User: Which surface does this minibinder cover on its target, invasion protein IalB from Nitrospirillum?

Target: MRVPLAVLALLTATPAMAAASPQWIANGDKAGIAYDGAGEFSDMALTCEEGPLTLWLEADCGGADTCPVALIVDGRSVPLGLGRYQPDGMGGILVPMEGRARAIDRLAKAHHLRLRVGRTLTSERATAGLEAAIGALRAACPGAQHPTPTA

Starting binder: NRALVLEAIRLERALIRLAIKIRYLKNKLAKAGGEKAEKLRRQIAETERQFEETLREYEAVMRALAQ

Predicted complex (target, then binder):
Amino acid sequence: MRVPLAVLALLTATPAMAAASPQWIANGDKAGIAYDGAGEFSDMALTCEEGPLTLWLEADCGGADTCPVALIVDGRSVPLGLGRYQPDGMGGILVPMEGRARAIDRLAKAHHLRLRVGRTLTSERATAGLEAAIGALRAACPGAQHPTPTA
Amino acid sequence: NRALVLEAIRLERALIRLAIKIRYLKNKLAKAGGEKAEKLRRQIAETERQFEETLREYEAVMRALAQ
């Protein structure tokens, strides 16, 4: 009870966020949104650090274990199937992204990006630096590359 | 000053993640019994302690920013 109220108050009255601008960065086998000078990703990130290509979202499934996830790219829905809420570590939703080269293509070229997480539509996500960060990720993560033309 | 702003953002995001985790664990507890319920109660208590400590840090940073 008290914990949710404190979180809501912080979200509605935080002038600190006005002094930083989020953008996409790449950091080895990770690409995601970070505040300028911040040491960690926020909102969303794509990574193959643990092997299979995975999208992480700073969100939850409303208390459930799983929920449907879609990218909303320039007003168009790109369904990603079920994401799984993981409470440990950073927390958040993990969405498998292996074999989703077309979804990654759409993401990389987004000018306006939102997420549908279960029944919730998120606010707009930063897209500054997005194409370059995804390009760097693809160089580091085989599962994020397009299928080989000769295969 | 910029460092304090970034710290405040980091702490605010940590508070949100902890609140979400507490809600998730309480939902699991509502459906659990016996030993599983006791493990969940311990996890909730630990996560609530982490939330309170993080909140104190956040409040200190916000006081520093207000100067």

Model: It covers the target's hydrophobic N-terminal segment and a neighbouring, largely acidic surface of loops and strands, including Asp36, Glu58, Asp60, Asp65 and Tyr85. The binder's first helix makes most of the contacts, while its second rests against the N-terminal segment. Every structure and binding effect here is computed rather than measured.

User: Binder Arg13, in the first helix, forms a salt bridge with target Glu58 and touches Ser42. What does R13G do?

Model: The modelled interaction gets much weaker, and the candidate has no reliable placement on the target. Glycine removes the charge pair and favors helices poorly, and either could contribute.

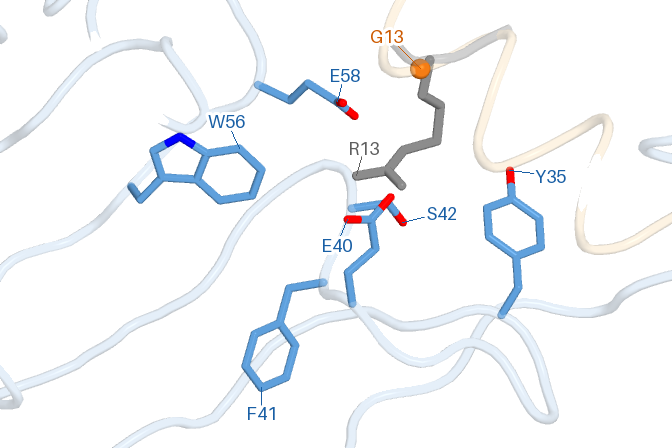
R13G laid onto the earlier pose near target Ser42 and Glu58, with the old side chain gray, the new one orange and target residues blue. Here and below, any dashes link polar atoms that lie close in one sampled model; the text follows the consensus of the predictions, so the two can differ.

User: What about E12Y+F51Y? Binder Glu12 hydrogen-bonds to target Thr14, and Phe51, in the second helix, lies against target Val7.

Model: Predicted binding is essentially unchanged. Tyr12 only grazes target Leu8, Tyr51 brushes target Val3 and Pro4, and binder Ile9 loses target Ala16. Neither original side chain seems essential.

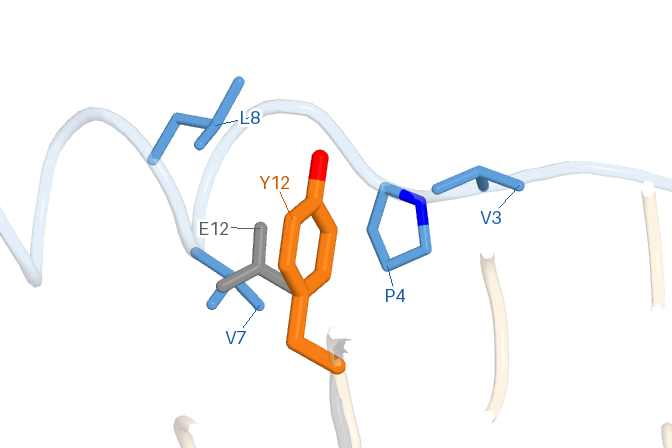
E12Y near target Val7 and Leu8, with the old binder laid onto the new pose.

User: Binder Val5 sits against target Ala16 and Ala19, while binder Lys26 just reaches target Met1. How does V5M+K26L fare?

Model: The pair is predicted to be neutral. Met5 skims the same alanines, and Leu26 finds no lasting partner. Binder Lys21 gains a salt bridge to target Asp88 while binder Leu6 loses target Gly37, so small changes may cancel.

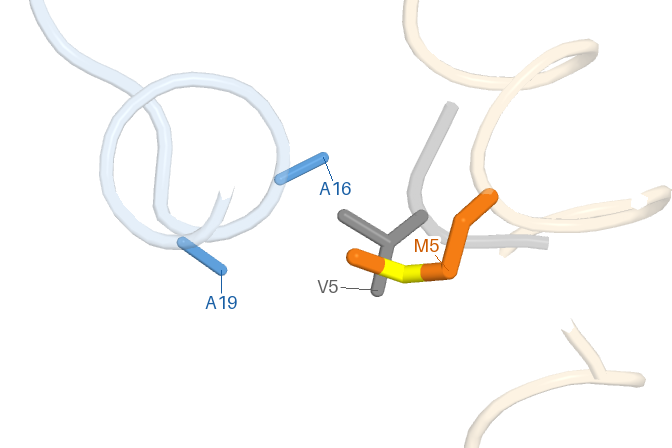
V5M beside target Ala16 and Ala19.

User: In the starting design, Lys21 on the first helix leans on target Pro87. What happens with K21Y?

Model: Predicted binding is sharply reduced, with no dependable pose. A flexible, positive side chain probably suits this spot beside target Asp88 better than a bulky neutral ring.

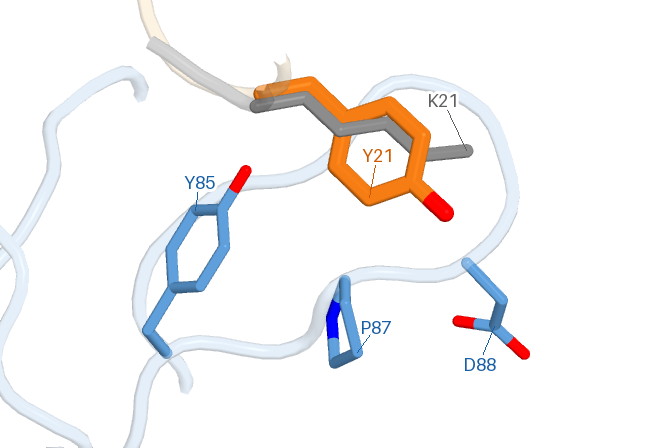
K21Y with target Tyr85, Pro87 and Asp88.

User: One turn along, binder Tyr24 hydrogen-bonds to target Asp65 and contacts Tyr85 and Pro87. And Y24L?

Model: It scores far below the starting design, and its position on the target is uncertain. Leucine offers neither the hydroxyl nor the broad aromatic face, so it probably cannot tie these target residues together.

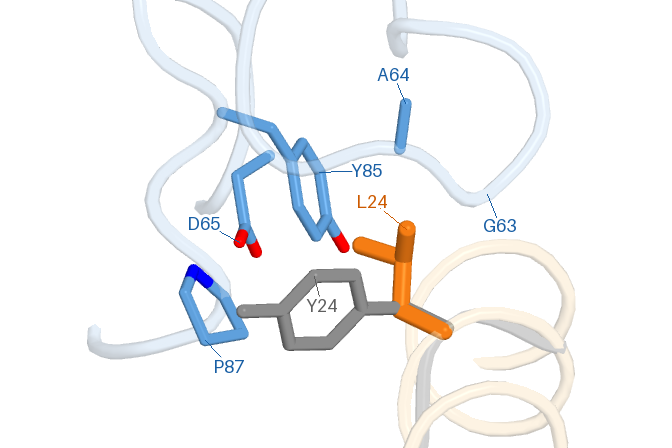
Y24L laid onto the earlier pose, near target Asp65, Tyr85 and Pro87.

User: Binder Arg10 and Lys26 only brush target Glu40 and Met1, respectively. What comes of R10E+K26R?

Model: The modelled interface deteriorates badly, leaving no convincing pose. Placing a negative charge near target Glu40 is the likelier cause, since K26R conserves charge, but the two swaps are not separated.

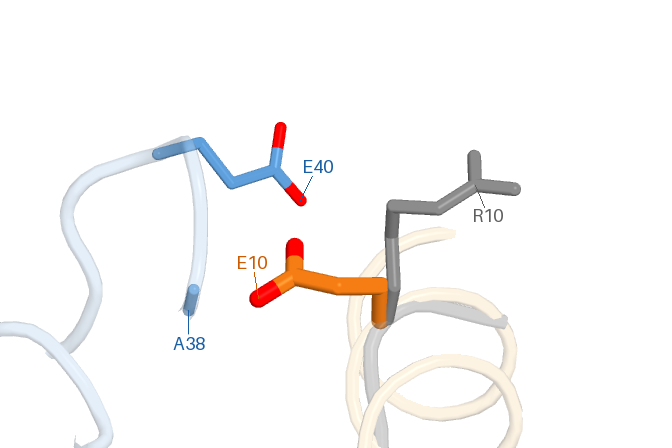
R10E laid onto the earlier pose, beside target Ala38 and Glu40.

User: Binder Ile16, midway along the first helix, rests on target Leu11. What does I16R give?

Model: The modelled interaction gets stronger, and this candidate becomes the current lead. Arg16 makes only glancing contact with Leu11. Binder Lys21 gains a salt bridge to target Asp88, while binder Arg17 loses its bridge to target Glu58. Extra positive charge may suit the acidic surface, though the contacts do not clearly explain the gain.

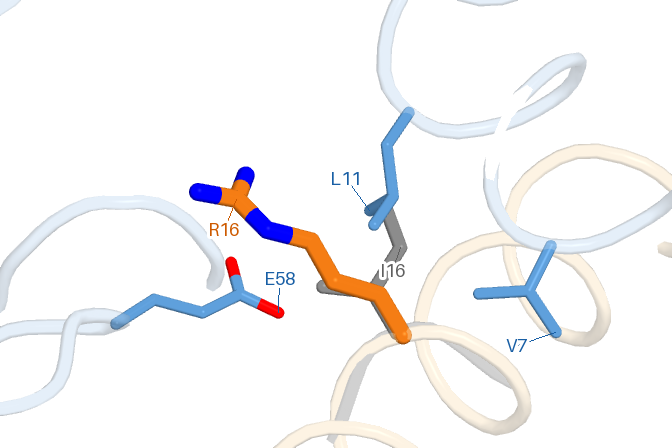
I16R among target Val7, Leu11 and Glu58.

User: With Arg16 carried forward, what about L6F+E52D? Binder Leu6 touches target Gly37, and binder Glu52 grazes target Arg2.

Model: It scores about level with the current lead. Phe6 covers target Asp36 and Gly37, and Asp52 forms a salt bridge with target Arg2. Binder Ile9 loses target Tyr35, however, which may offset those additions.

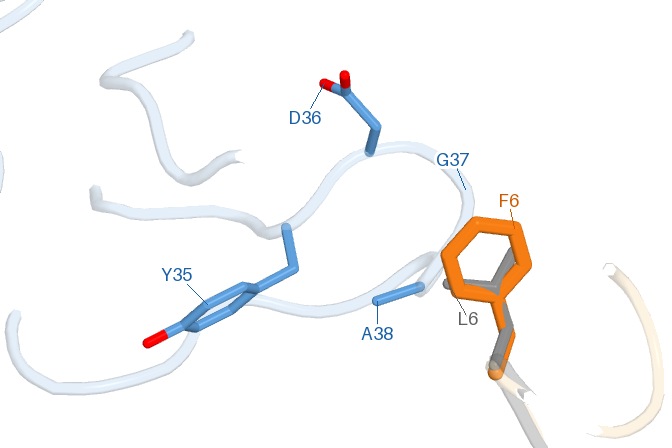
L6F beside target Tyr35, Asp36, Gly37 and Ala38.

User: And F51Y alone, where the binder's phenylalanine meets target Val7?

Model: This swap is predicted to be neutral. Tyr51 has no consistent target contact, and binder Ile9 again loses target Tyr35. The ring's contact with Val7 apparently contributes little.

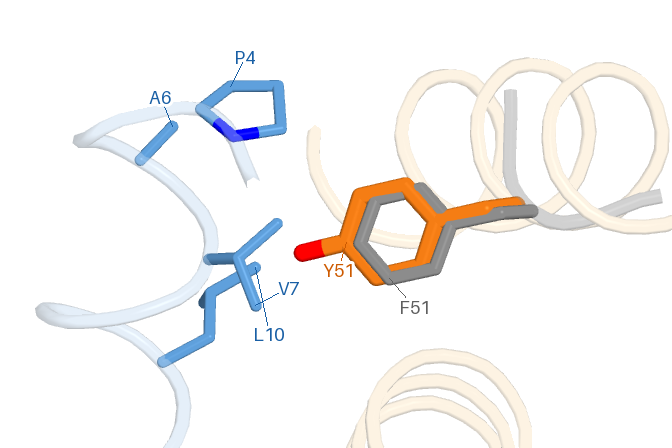
F51Y near target Pro4, Ala6, Val7 and Leu10.

User: Binder Arg23 makes a salt bridge with target Asp60 and lies against Gly62. How does R23Q compare?

Model: Predicted binding stays about the same. Gln23 has no stable partner, but binder Val5 settles against target Ala16, and binder Lys26 against target Met1. The salt bridge seems either dispensable or compensated.

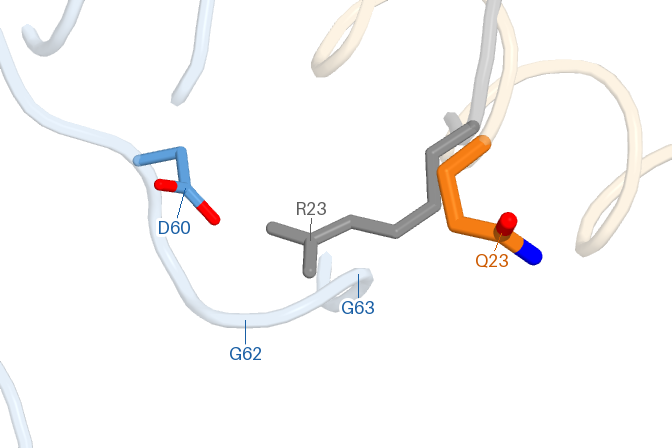
R23Q with target Asp60, Gly62 and Gly63.

User: In the current lead, Val5 only skims target Ala16. What does V5I change?

Model: The modelled interface holds level. Ile5 reaches target Ala19, but a little more hydrophobic bulk at this end of the helix appears to matter little.

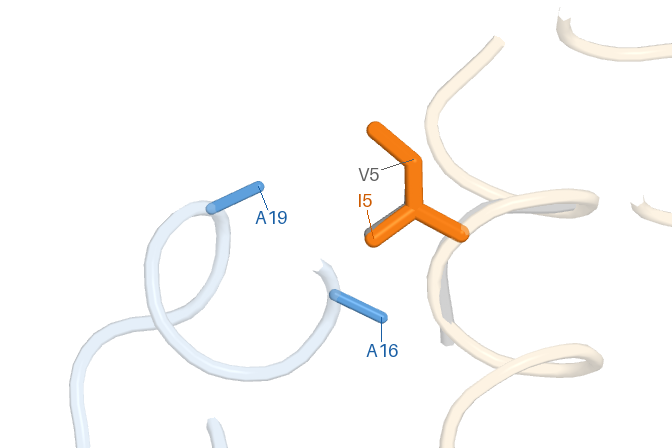
V5I next to target Ala16 and Ala19.

User: Binder Ile20 lies against target Asp60 and Tyr85. What is the effect of I20N?

Model: Predicted binding is improved, so Asn20 joins Arg16 in the current lead. Asn20 still contacts Asp60. Around it, binder Lys21 gains a backbone hydrogen bond to target Tyr85, and binder Arg23 and Tyr24 gain packing against target Gly63 and Asp65, respectively. A smaller, polar residue is plausibly a better neighbour for aspartate and may let the helix sit more snugly.

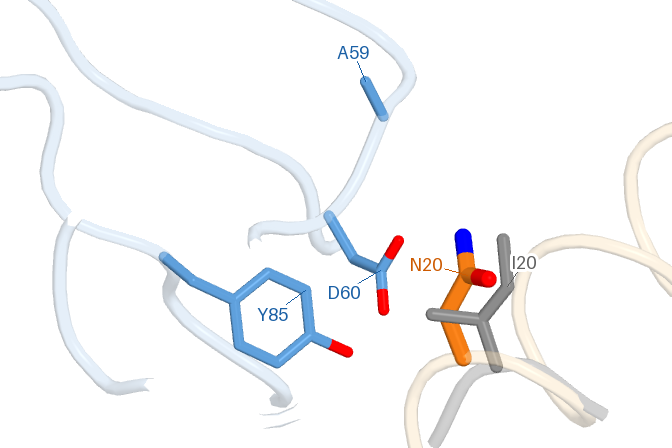
I20N beside target Ala59, Asp60 and Tyr85.

User: Binder Arg17 now rests against target Met90. What about R17I?

Model: The swap is predicted to be deleterious. Ile17 keeps the Met90 contact, but binder Ile9 loses target Tyr35. That loss also occurs in neutral candidates, so removing positive charge near the acidic surface is a likelier explanation.

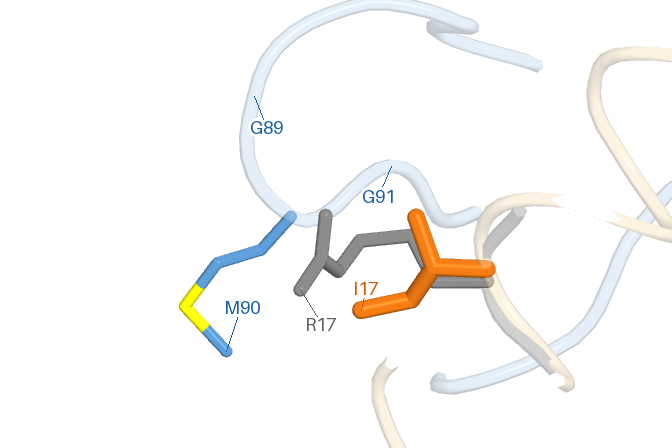
R17I with target Gly89, Met90 and Gly91.

User: Glu12 in the current lead contacts target Leu11. How does E12P do?

Model: Predicted binding is roughly unchanged. Pro12 makes no persistent target contact. Proline usually strains a helix, and the contacts do not explain why it is tolerated here.

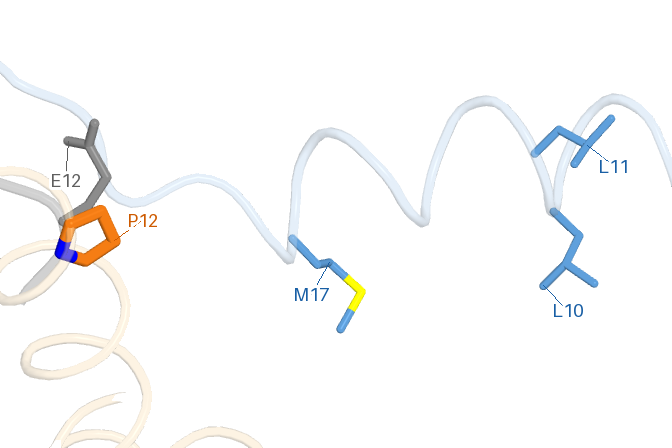
E12P near target Leu10, Leu11 and Met17.

User: What of I9A+E12K? Binder Ile9 touches target Met17 and Tyr35, and binder Glu12 still touches target Leu11.

Model: Together they are predicted to be neutral. Ala9 loses those contacts, while Lys12 lies against target Leu11 and hydrogen-bonds to its backbone. The changes may balance, or both positions may simply be permissive.

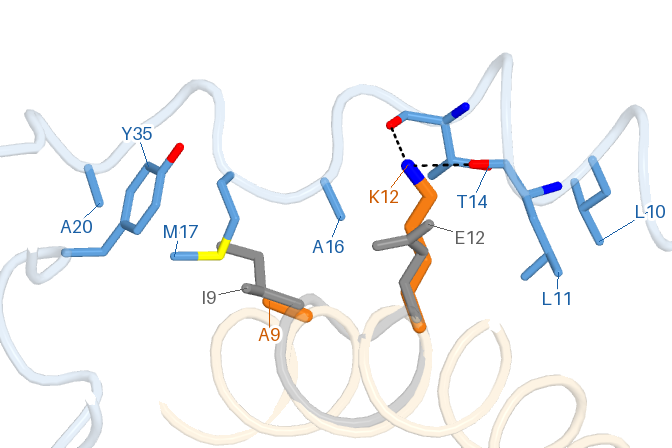
I9A+E12K with target Leu11, Thr14, Met17 and Tyr35.

User: Neither Arg10 nor Ala19, both on the first helix, has a lasting target contact in the current lead. What does R10M+A19F do?

Model: The modelled interface improves, and both swaps enter the current lead. Met10 nestles against target Tyr35 and Ala38, and Phe19 against target Val3, Leu5 and Leu8. Binder Leu6 gains target Ala38, while binder Ile9 loses target Met17. Both new side chains probably help bury nonpolar surface, but neither can be credited alone.

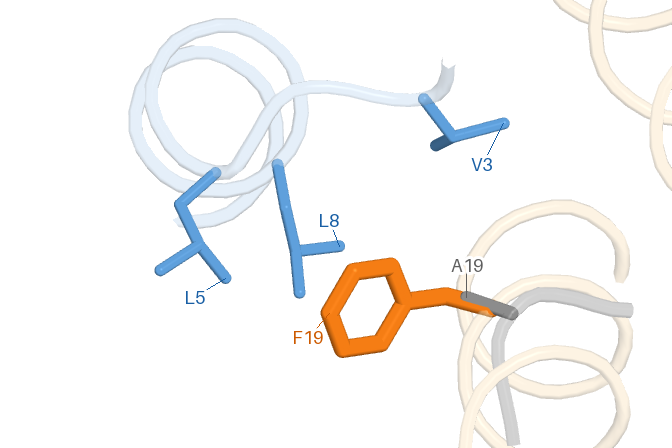
A19F among target Val3, Leu5 and Leu8.

User: On the binder's second helix, Phe51 now touches target Val3 and Val7, while Tyr58 contacts target Leu11 and hydrogen-bonds to Thr14. And F51Y+Y58F?

Model: The candidate scores about even with the current lead. Tyr51 touches target Val3 and hydrogen-bonds to its backbone, and Phe58 meets target Leu10. Binder Leu15, Phe19 and Leu55 lose target Leu11, Leu8 and Val7, respectively. The target's N-terminal segment seems to accept several packing arrangements.

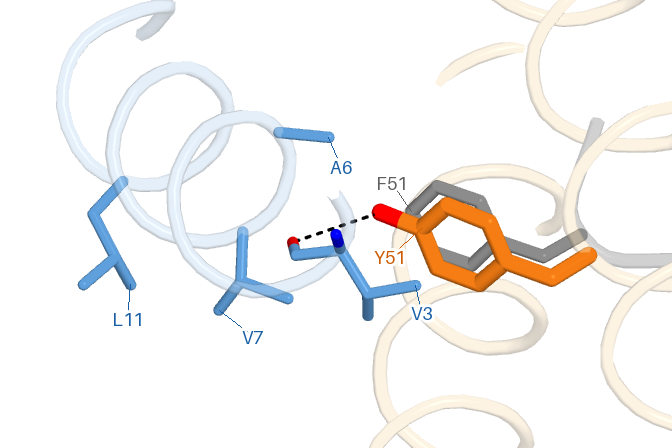
F51Y beside target Val3, Ala6, Val7 and Leu11.

User: Binder Arg13 now forms salt bridges with target Glu40 and Glu58, hydrogen-bonds to the Phe41 backbone and touches Ser42. Binder Leu55 meets target Val7. What happens with R13M+L55F?

Model: The modelled interaction gets far weaker, and no trustworthy pose emerges. Methionine is long and suits helices, but cannot replace arginine's polar network. That reading agrees with R13G, although L55F may contribute too.

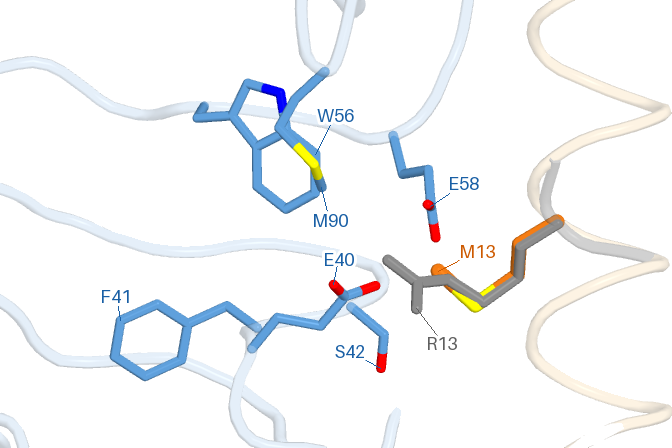
R13M laid onto the earlier pose, near target Glu40, Phe41, Ser42 and Glu58.

User: Which design comes out best overall?

Model: The one carrying R10M+I16R+A19F+I20N. It scores far above the starting design, and its interface is predicted with confidence.

Final binder: NRALVLEAIMLERALRRLFNKIRYLKNKLAKAGGEKAEKLRRQIAETERQFEETLREYEAVMRALAQ

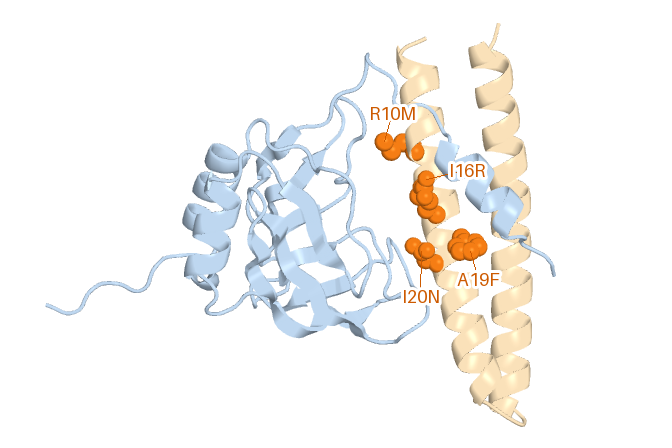
The whole final complex, with the target pale blue, the binder pale orange and side chains that differ from the start as orange spheres.

User: So what does this target want from a binder?

Model: The predictions favor a first helix that presents positive and polar groups to the acidic surface. Binder Arg13 reaches target Glu40 and Glu58, binder Lys21 meets target Pro87 and Asp88, and binder Tyr24 spans target Asp65, Tyr85 and Pro87. These three appear to carry the interface. Arginine is also favored over isoleucine at binder positions 16 and 17, as is a small, polar asparagine at 20, beside target Asp60.

Larger hydrophobic side chains are favored as a pair at binder positions 10 and 19: methionine against target Tyr35 and Ala38, and phenylalanine against the N-terminal segment. Binder positions 5, 6, 9, 12, 23, 51, 52 and 58 tolerate the swaps tried, with no predicted gain.

The predictions argue against removing arginine from binder position 13, putting tyrosine at 21 or leucine at 24, and probably against an acidic residue at 10, close to target Glu40.